The target is a MoaD/ThiS family protein from a Nitrososphaeria archaeon. Members of this family are small sulfur carriers with a ubiquitin-like fold.

Target sequence: METVVERKEVVVKFMGVLRDTAGPEMVVTIKDNSRISDVLQDVQKRLEPLMDKNLLSKILRYSRLVLNGVYAPDEAEVKPGDVLMIISPAAGG

The binder is a nanobody, numbered sequentially along its chain rather than by an antibody scheme.

Starting sequence: QVQLQESGGGLVQAGGSLRLSCAASGSMSKIGLMTWYRQAPGKQREWVATMITADLPVYASSVEGRFTLSRDNAKNTVYLQMNSLKPEDTAVYYCNLMLYFRNYWGQGTQVTVSS

Computed backbone of the complex, before any changes:
Amino acid sequence: METVVERKEVVVKFMGVLRDTAGPEMVVTIKDNSRISDVLQDVQKRLEPLMDKNLLSKILRYSRLVLNGVYAPDEAEVKPGDVLMIISPAAGG
Amino acid sequence: QVQLQESGGGLVQAGGSLRLSCAASGSMSKIGLMTWYRQAPGKQREWVATMITADLPVYASSVEGRFTLSRDNAKNTVYLQMNSLKPEDTAVYYCNLMLYFRNYWGQGTQVTVSS
């Protein structure tokens, strides 16, 4: 591939119960004008073999979204190179 | 390593109650997501309820308001209190633990709700 190296990717980092079940992070490919909600949809598809989709939807609903260190709503735009932290409820033990 | 044992199933009249238990044992000090699923004959396995943290239960819409999760951390046991049971709740109920990218399953306990 000889195009300009333009990595249209977002790093998704998991905190809380999702870190313990799904791992510390994943990389999500995005398109122009992608939003956090689009990234979350891809996260759900990637985790479908591991976790029921309705359960995952509930966990995400209770999660906080932090885009590049700032709380953000799920309609916020994402750009290549962004880091989205999904802070799910903490597993207390 | 991790073993799950369900108990508490049985036959009950519609409108009645049952309490299911899922005890986790084995070499683990952390508790992941403990979940109840159910499967009726000829149907796909259905998510019922999950204890996300010690005090954060979440439920499928079909059981919300009727089923209640609770947890005894000292016993590594999750309980599913099932009230106002309906014939549609008839199924084998399975306990599941998700921890470190793995799913552990119990053998299941039969719940039969007669009209």

The site on the target combines a helical surface with a C-terminal tail. One stretch contributes V17, D20, T21 and A22, a second runs from P49 to Y62 and includes L50, M51, L55 and I59, and the tail extends from P89 to G93. The nanobody meets this surface with its three CDR loops and its framework residue W47.

All structures and binding effects here are computed, not measured, and may be mistaken. Each step applies one or more swaps to the running best, which at first is the starting design.

## Step 1: Position 101

The first swap is F to I at position 101, in CDR3, where the phenylalanine lies against the target's A22 and G23. The variant ranks about the same in silico, so the running best is unchanged. I101 touches the target's A22 and L50 and forms a backbone-to-backbone hydrogen bond with T21. An aromatic ring appears unnecessary here, although the new contacts bring no clear gain.

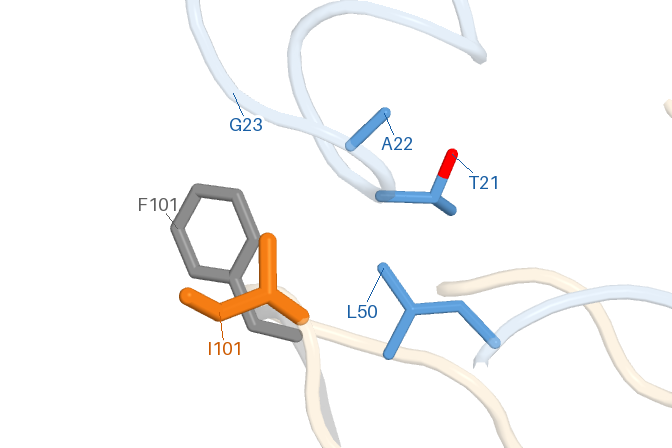
F to I at position 101 beside the target's T21, A22, G23 and L50, with the old side chain gray, the new one orange and target residues blue. These views use one predicted model apiece and draw its polar contacts as dashes; the discussion ignores those that don't recur across predictions.

## Step 2: Position 33

In CDR1, L33 nestles among the target's V17, T21, M51 and I59. The swap is L to K at position 33. The variant is predicted to bind far worse, and no reliable pose emerges. Lysine probably brings a charge into a largely nonpolar pocket, where little can compensate for the water it must shed.

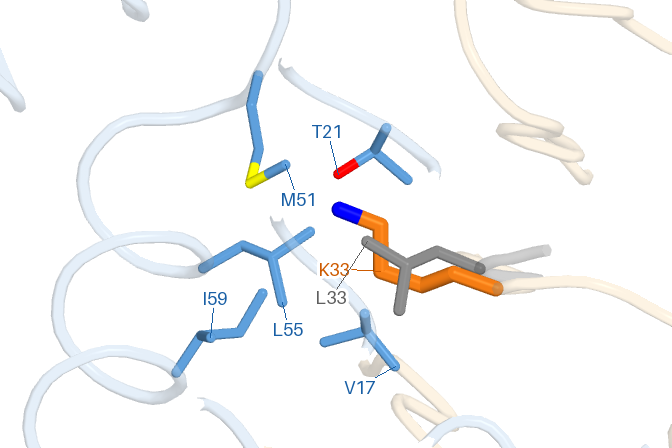
L to K at position 33, laid onto the earlier pose, with the target's V17, T21, M51, L55 and I59.

## Step 3: Position 56

Next comes L to Y at position 56, a CDR2 residue that rests on the target's Y62 and P89. Computed binding goes down sharply, leaving the complex without a dependable structure. A rigid ring with a hydroxyl tip may fit poorly where the smaller leucine sits against two target rings.

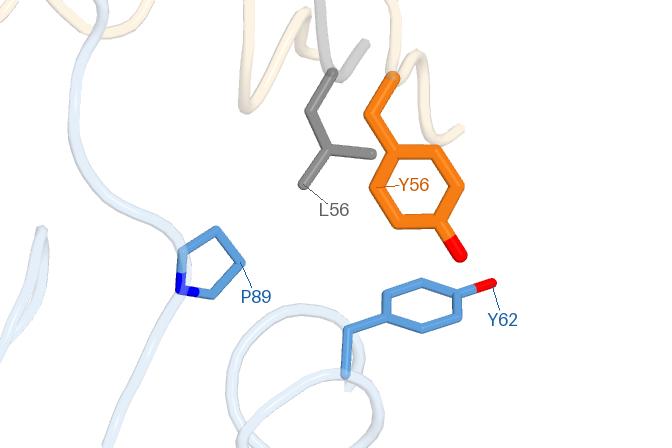
L to Y at position 56, with the target's Y62 and P89.

## Step 4: Position 98

The swap M to N at position 98 replaces a CDR3 side chain that contacts the target's T21, L50 and M51. The modelled interaction gets much weaker, and the binder cannot be placed with confidence. Asparagine is shorter and polar, so it likely leaves this greasy patch poorly covered.

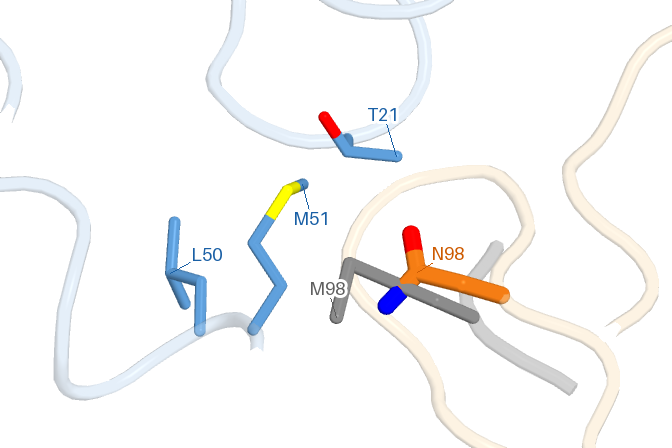
M to N at position 98, with the target's T21, L50 and M51.

## Step 5: Positions 33, 56, 98 and 101

This step combines L to F at position 33, L to D at 56, M to D at 98 and F to N at 101. The old residues cover, respectively, the target's pocket around V17, the Y62 and P89 pair, the patch around L50, and A22 with G23. The combination underperforms badly in silico and yields no trustworthy pose. Three nonpolar contacts become polar or charged at once, a plausible cause, but their shares cannot be separated.

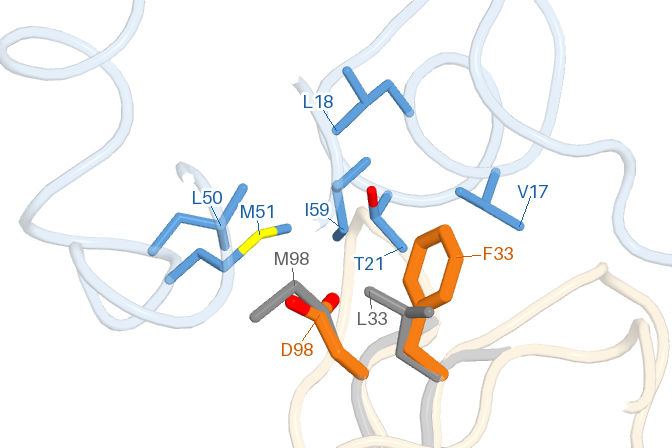
L to F at position 33 and M to D at 98, laid onto the earlier pose, with the target's V17, L18, T21, L50, M51 and I59.

## Step 6: Position 98

Here M to D at position 98 is made alone, replacing the methionine that lies on the target's T21, L50 and M51. Predicted binding again falls steeply, with no settled pose. This swap is therefore enough to cause a loss like that of step 5. Together with the asparagine result, it suggests that the patch disfavors short polar groups, charged or not.

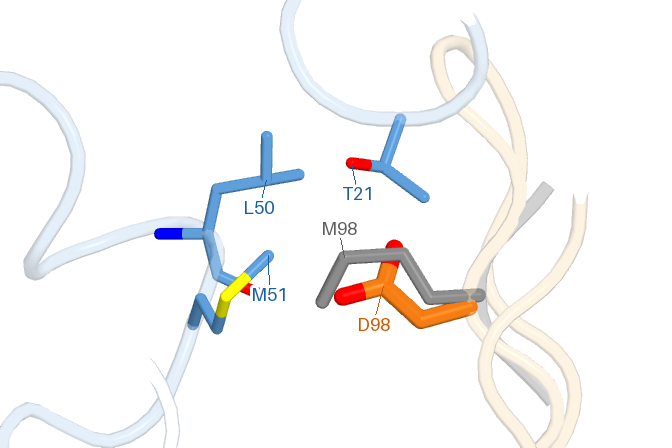
M to D at position 98, laid onto the earlier pose, with the target's T21, L50 and M51.

## Step 7: Position 59

The binder's Y59, in CDR2, only grazes the target's K58. With Y to V at position 59, computed binding holds roughly steady, and the swap is not kept. Valine makes the same marginal contact, so the tyrosine ring probably adds little to the interface.

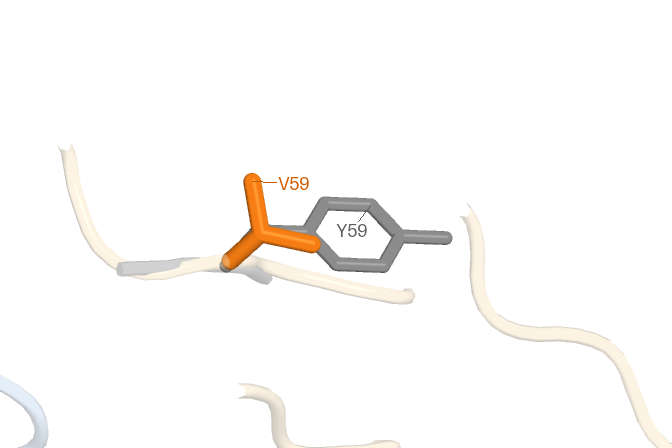
Y to V at position 59, with no target residue near enough to be drawn.

## Step 8: Position 53

The swap T to E at position 53 alters a CDR2 residue that leans on the target's P89. The design ranks far worse in the predictions, and its placement becomes uncertain. The target's tail offers proline, alanines and glycines, with no positive side chain, so a long acidic residue may find no partner there.

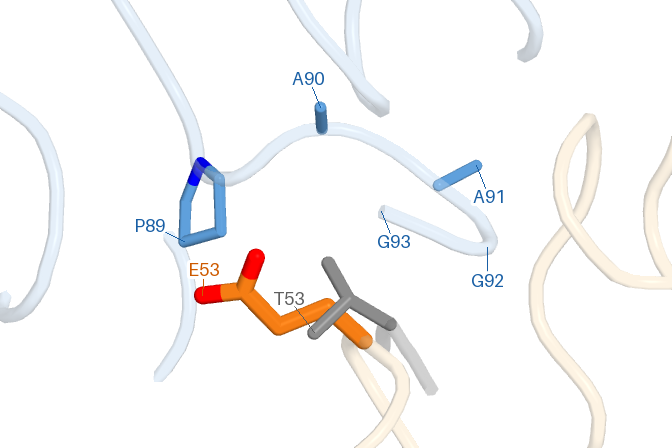
T to E at position 53, with the target's tail from P89 to G93.

## Step 9: Positions 99, 100, 101 and 103

Four CDR3 swaps come together: L to S at position 99, Y to T at 100, F to A at 101 and N to G at 103. L99 brushes the target's D20, Y100 bonds to D20 backbone to backbone, F101 covers A22 and G23, and N103 hydrogen-bonds to the backbone of L50. The variant is predicted to bind much worse and has no convincing pose. Every side chain shrinks, which could both remove contacts and loosen the loop.

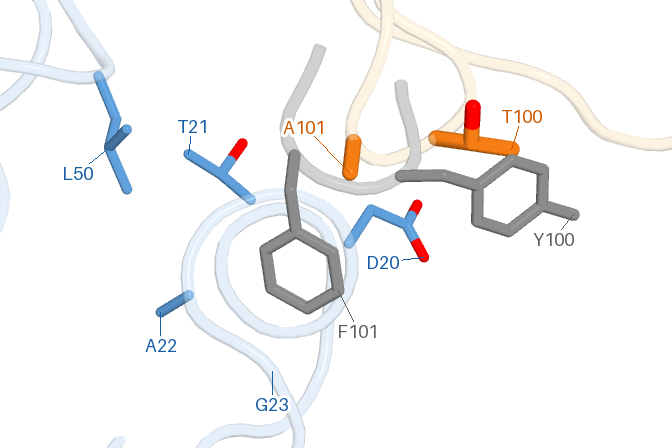
F to A at position 101 and Y to T at 100, with the target's D20, T21, A22, G23 and L50.

## Step 10: Position 56

The leucine on the target's Y62 and P89 changes again, by L to R at position 56. The modelled interaction gets weaker, though less drastically than with tyrosine. Arginine makes only glancing contact with both residues. Its flexible chain may be easier to accommodate than a ring, yet it seems unable to reproduce leucine's compact fit.

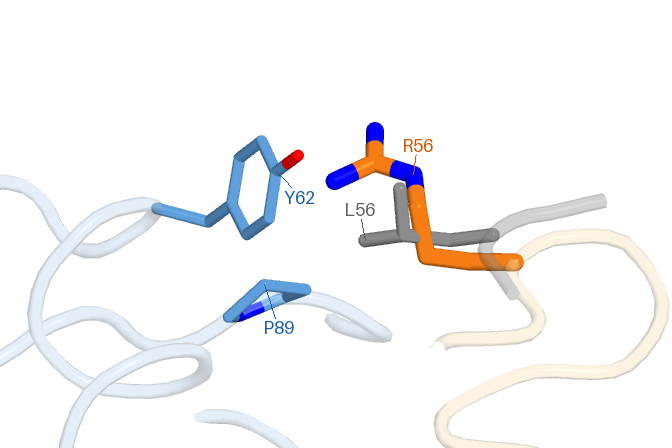
L to R at position 56, with the target's Y62 and P89.

## Step 11: Positions 53, 99, 100 and 101

The swaps are T to N at position 53, L to F at 99, Y to K at 100 and F to I at 101. Beforehand, T53 touches the target's P89, L99 skims D20, Y100 bonds to the D20 backbone, and F101 lies on A22 and G23. This variant outperforms the running best in silico and replaces it, carrying all four swaps forward.

N53 hydrogen-bonds to the backbone of the target's A90, while F99 still hardly reaches D20. K100 retains the backbone bond to D20, an interaction that needs no particular side chain. I101 adds a backbone bond to the target's T21 and a contact with L50. The new bond to the tail is a plausible contributor, but no swap can be credited individually, and I101 alone made little difference.

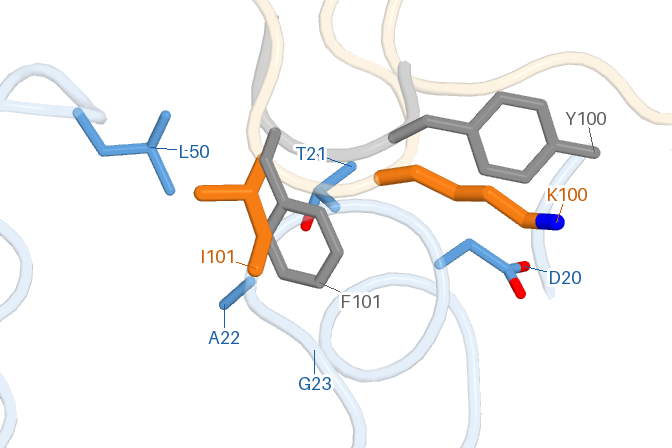
F to I at position 101 and Y to K at 100, with the target's D20, T21, A22, G23 and L50.

## Step 12: Positions 33, 59, 99 and 103

The new running best receives L to P at position 33, Y to W at 59, F to T at 99 and N to A at 103. L33 now contacts the target's V17 and T21, Y59 and F99 lightly touch the target's K58 and D20, and N103 bonds to the L50 backbone. Computed binding drops a long way, and no firm pose is found. Proline may distort CDR1, and alanine cannot make a side-chain hydrogen bond, but neither effect is isolated.

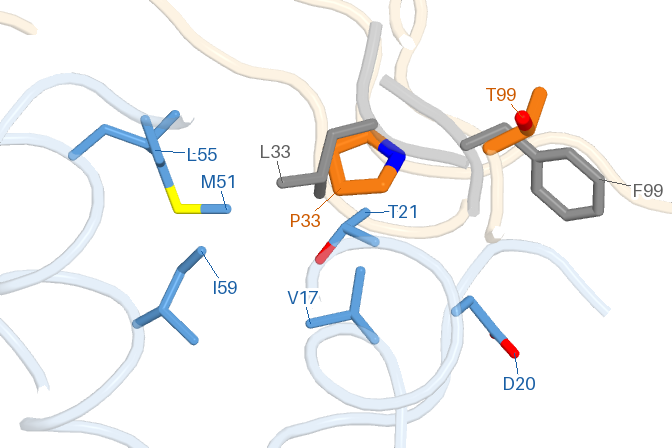
L to P at position 33 and F to T at 99, laid onto the earlier pose, with the target's V17, D20, T21, M51, L55 and I59.

## Step 13: Position 98

The swap is M to L at position 98, facing the target's T21, L50 and M51. Computed binding goes up, and this design becomes the running best. L98 touches the same three residues, so a change of partners does not explain the gain. Leucine keeps the nonpolar character that asparagine and aspartate lack, and its branched, less flexible side chain may settle into the patch more readily than methionine.

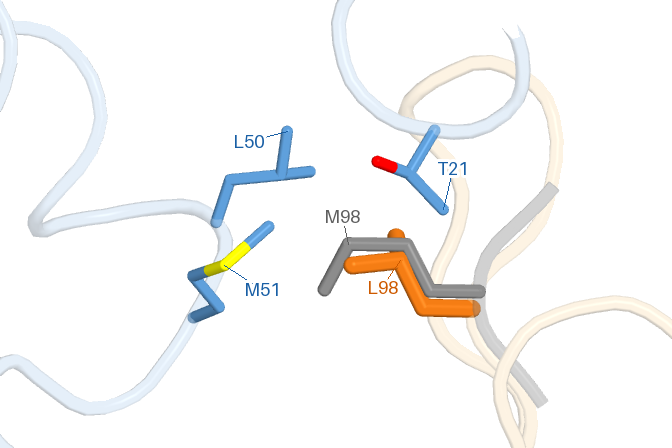
M to L at position 98, with the target's T21, L50 and M51.

## Step 14: Position 33

Now L to F at position 33 is made alone, where leucine sits on the target's V17 and T21. The variant is predicted to bind worse. F33 keeps both contacts and also reaches the target's M51, L55 and I59, so touching more residues does not guarantee a better fit. The ring may crowd the pocket, which would suggest that size matters here as well as nonpolar character.

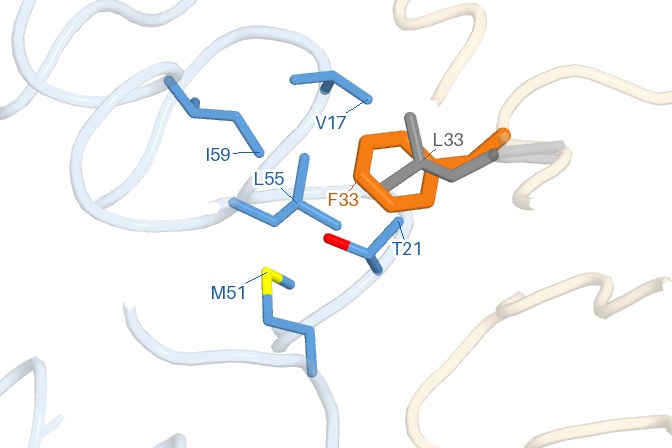
L to F at position 33, with the target's V17, T21, M51, L55 and I59.

## Step 15: Positions 53, 56, 99 and 103

This step makes N to T at position 53, L to D at 56, F to Q at 99 and N to S at 103. The two asparagines bond to the target's backbone at A90 and L50, with N53 also touching A91. L56 rests on the target's Y62 and P89, and F99 grazes D20. The design ranks much worse in silico, without a credible pose. Both hydrogen bonds are put at risk while a charge replaces a nonpolar contact, and any of these changes could contribute.

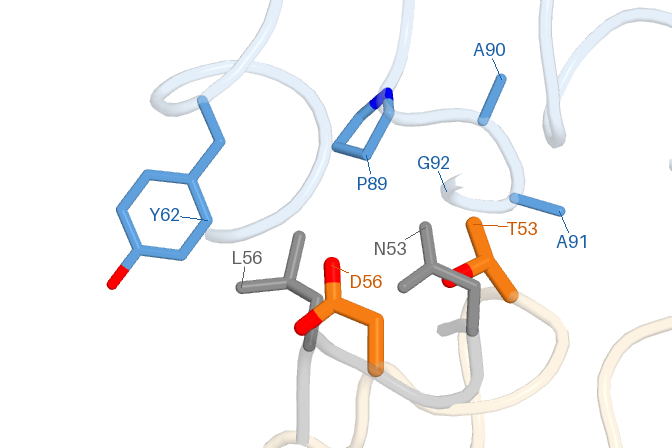
N to T at position 53 and L to D at 56, with the target's Y62, P89, A90, A91 and G92.

## Step 16: Positions 30, 31, 98 and 101

The swaps are K to Y at position 30, I to N at 31, L to K at 98 and I to Q at 101. In CDR1, K30 and I31 brush the target's G93, and K30 also skims D20. L98 covers the target's T21, L50 and M51, while I101 bonds to T21 and touches A22 and L50. The modelled interaction becomes far weaker.

Y30 now lies on the target's G92 and G93, but N31, K98 and Q101 only graze A91, L50 and D20, respectively. Elsewhere, the binder's I52 gains a backbone bond to the target's G92, and its E64 forms a salt bridge with the target's K58. Meanwhile, L33 loses the target's T21, and I52 loses the target's I59 and P89. The binder seems to shift, gaining polar contacts that do not repay the lost packing.

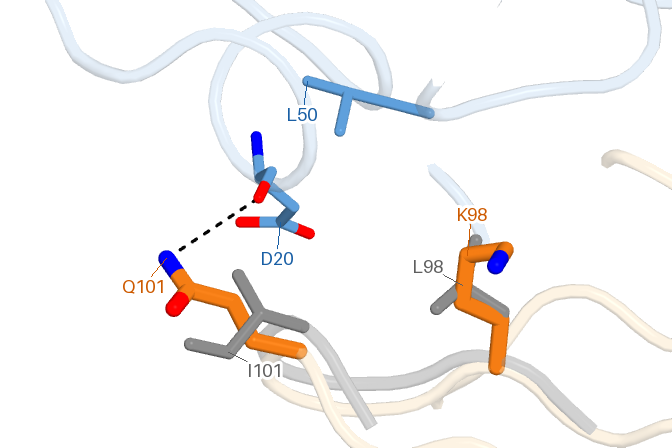
L to K at position 98 and I to Q at 101, with the old binder laid onto the new pose and the target's D20 and L50 drawn.

## Step 17: Positions 33, 99, 101 and 103

Here the swaps are L to M at position 33, F to Q at 99, I to F at 101 and N to S at 103. On the target, L33 touches V17 and T21, F99 skims D20, I101 engages T21, A22 and L50, and N103 bonds to L50. The result underperforms the running best by a wide margin in silico.

M33 moves to the target's M51 and I59, and F101 touches T21, A22 and G23 without the backbone bond. Neither Q99 nor S103 holds a lasting contact. Losing the hydrogen bonds along CDR3 may matter, though the altered packing at position 33 could too.

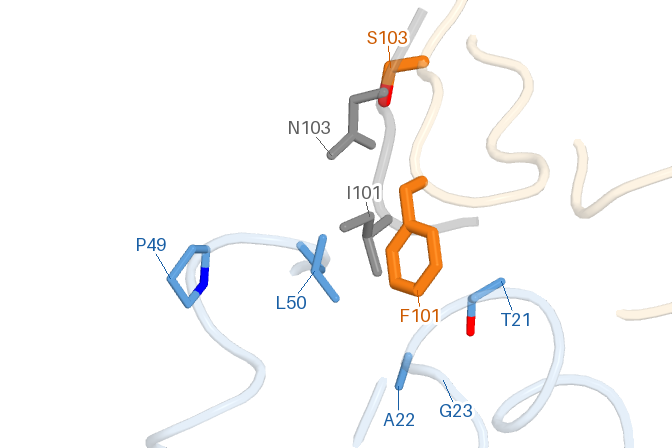
I to F at position 101 and N to S at 103, with the target's T21, A22, G23, P49 and L50.

## Step 18: Positions 30, 31, 98 and 100

This variant carries K to L at position 30, I to H at 31, L to W at 98 and K to H at 100. K30 and I31 sit at the fringe near the target's G93, L98 lies on T21, L50 and M51, and K100 bonds to the D20 backbone. Predicted binding is much poorer, and the pose is unresolved. Tryptophan may be too bulky for the space leucine fills, although the other swaps cannot be excluded as causes.

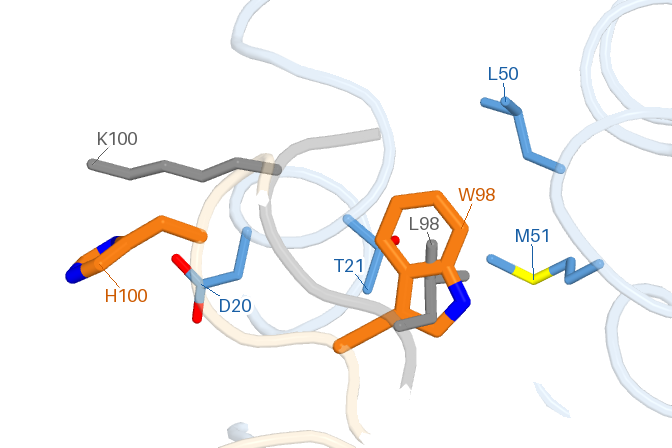
L to W at position 98 and K to H at 100, with the target's D20, T21, L50 and M51.

## Step 19: Position 101

The swap I to V at position 101 trims a residue that bonds to the target's T21 backbone and touches A22 and L50. The modelled interaction is essentially unchanged, so isoleucine stays. V101 preserves the bond and both contacts, suggesting that isoleucine's extra carbon contributes little.

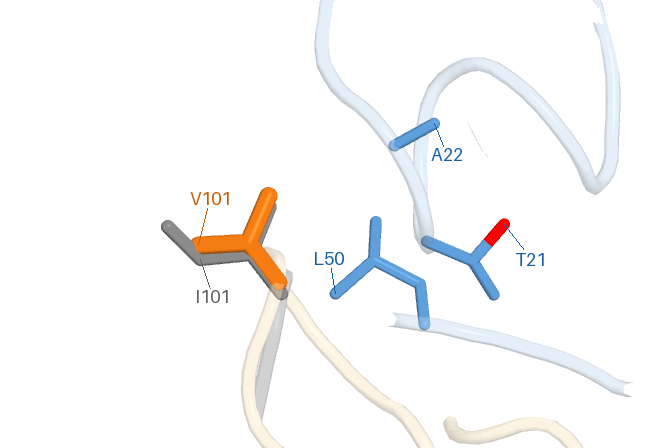
I to V at position 101, with the target's T21, A22 and L50.

## What the predictions favor

The best design overall comes from step 13. It carries T to N at position 53, M to L at 98, L to F at 99, Y to K at 100 and F to I at 101. It is predicted to bind far better than the starting design, with moderate confidence in the modelled interface.

Final sequence: QVQLQESGGGLVQAGGSLRLSCAASGSMSKIGLMTWYRQAPGKQREWVATMINADLPVYASSVEGRFTLSRDNAKNTVYLQMNSLKPEDTAVYYCNLLFKIRNYWGQGTQVTVSS

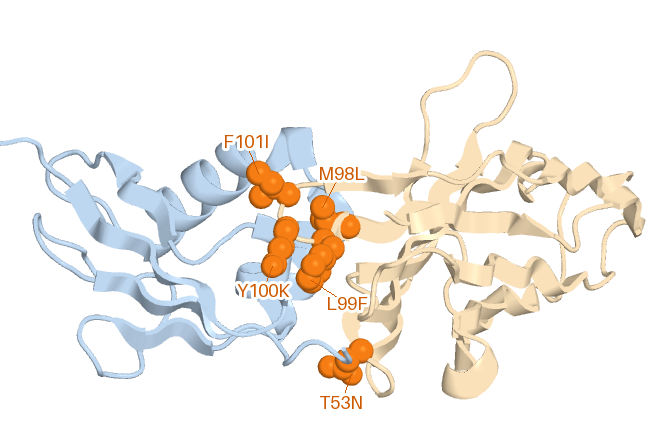
The whole final complex, with the target pale blue, the binder pale orange and the side chains that differ from the start shown as orange spheres.

The predictions favor medium-sized, nonpolar side chains at three binder positions: 33 against the target's V17 and T21, 56 against Y62 and P89, and 98 against T21, L50 and M51. Leucine does best among the residues tried at each. The binder's W47, T50, I52 and V58 add further packing, much of it around the target's L55, K58 and I59, but are never varied.

Around this core, the favored design hydrogen-bonds to the target's backbone. Asparagines at binder positions 53 and 103 reach the target's A90 and L50, although neither is tested in isolation, and the main chain at positions 100 and 101 pairs with the target's D20 and T21. Position 101 accepts phenylalanine, isoleucine or valine, and position 59 tolerates valine in place of tyrosine.

The changes to avoid, according to these predictions, are a positive charge or an aromatic ring at 33 or 56, a short polar or acidic residue at 98, glutamate at 53, and shrinking several CDR3 side chains at once.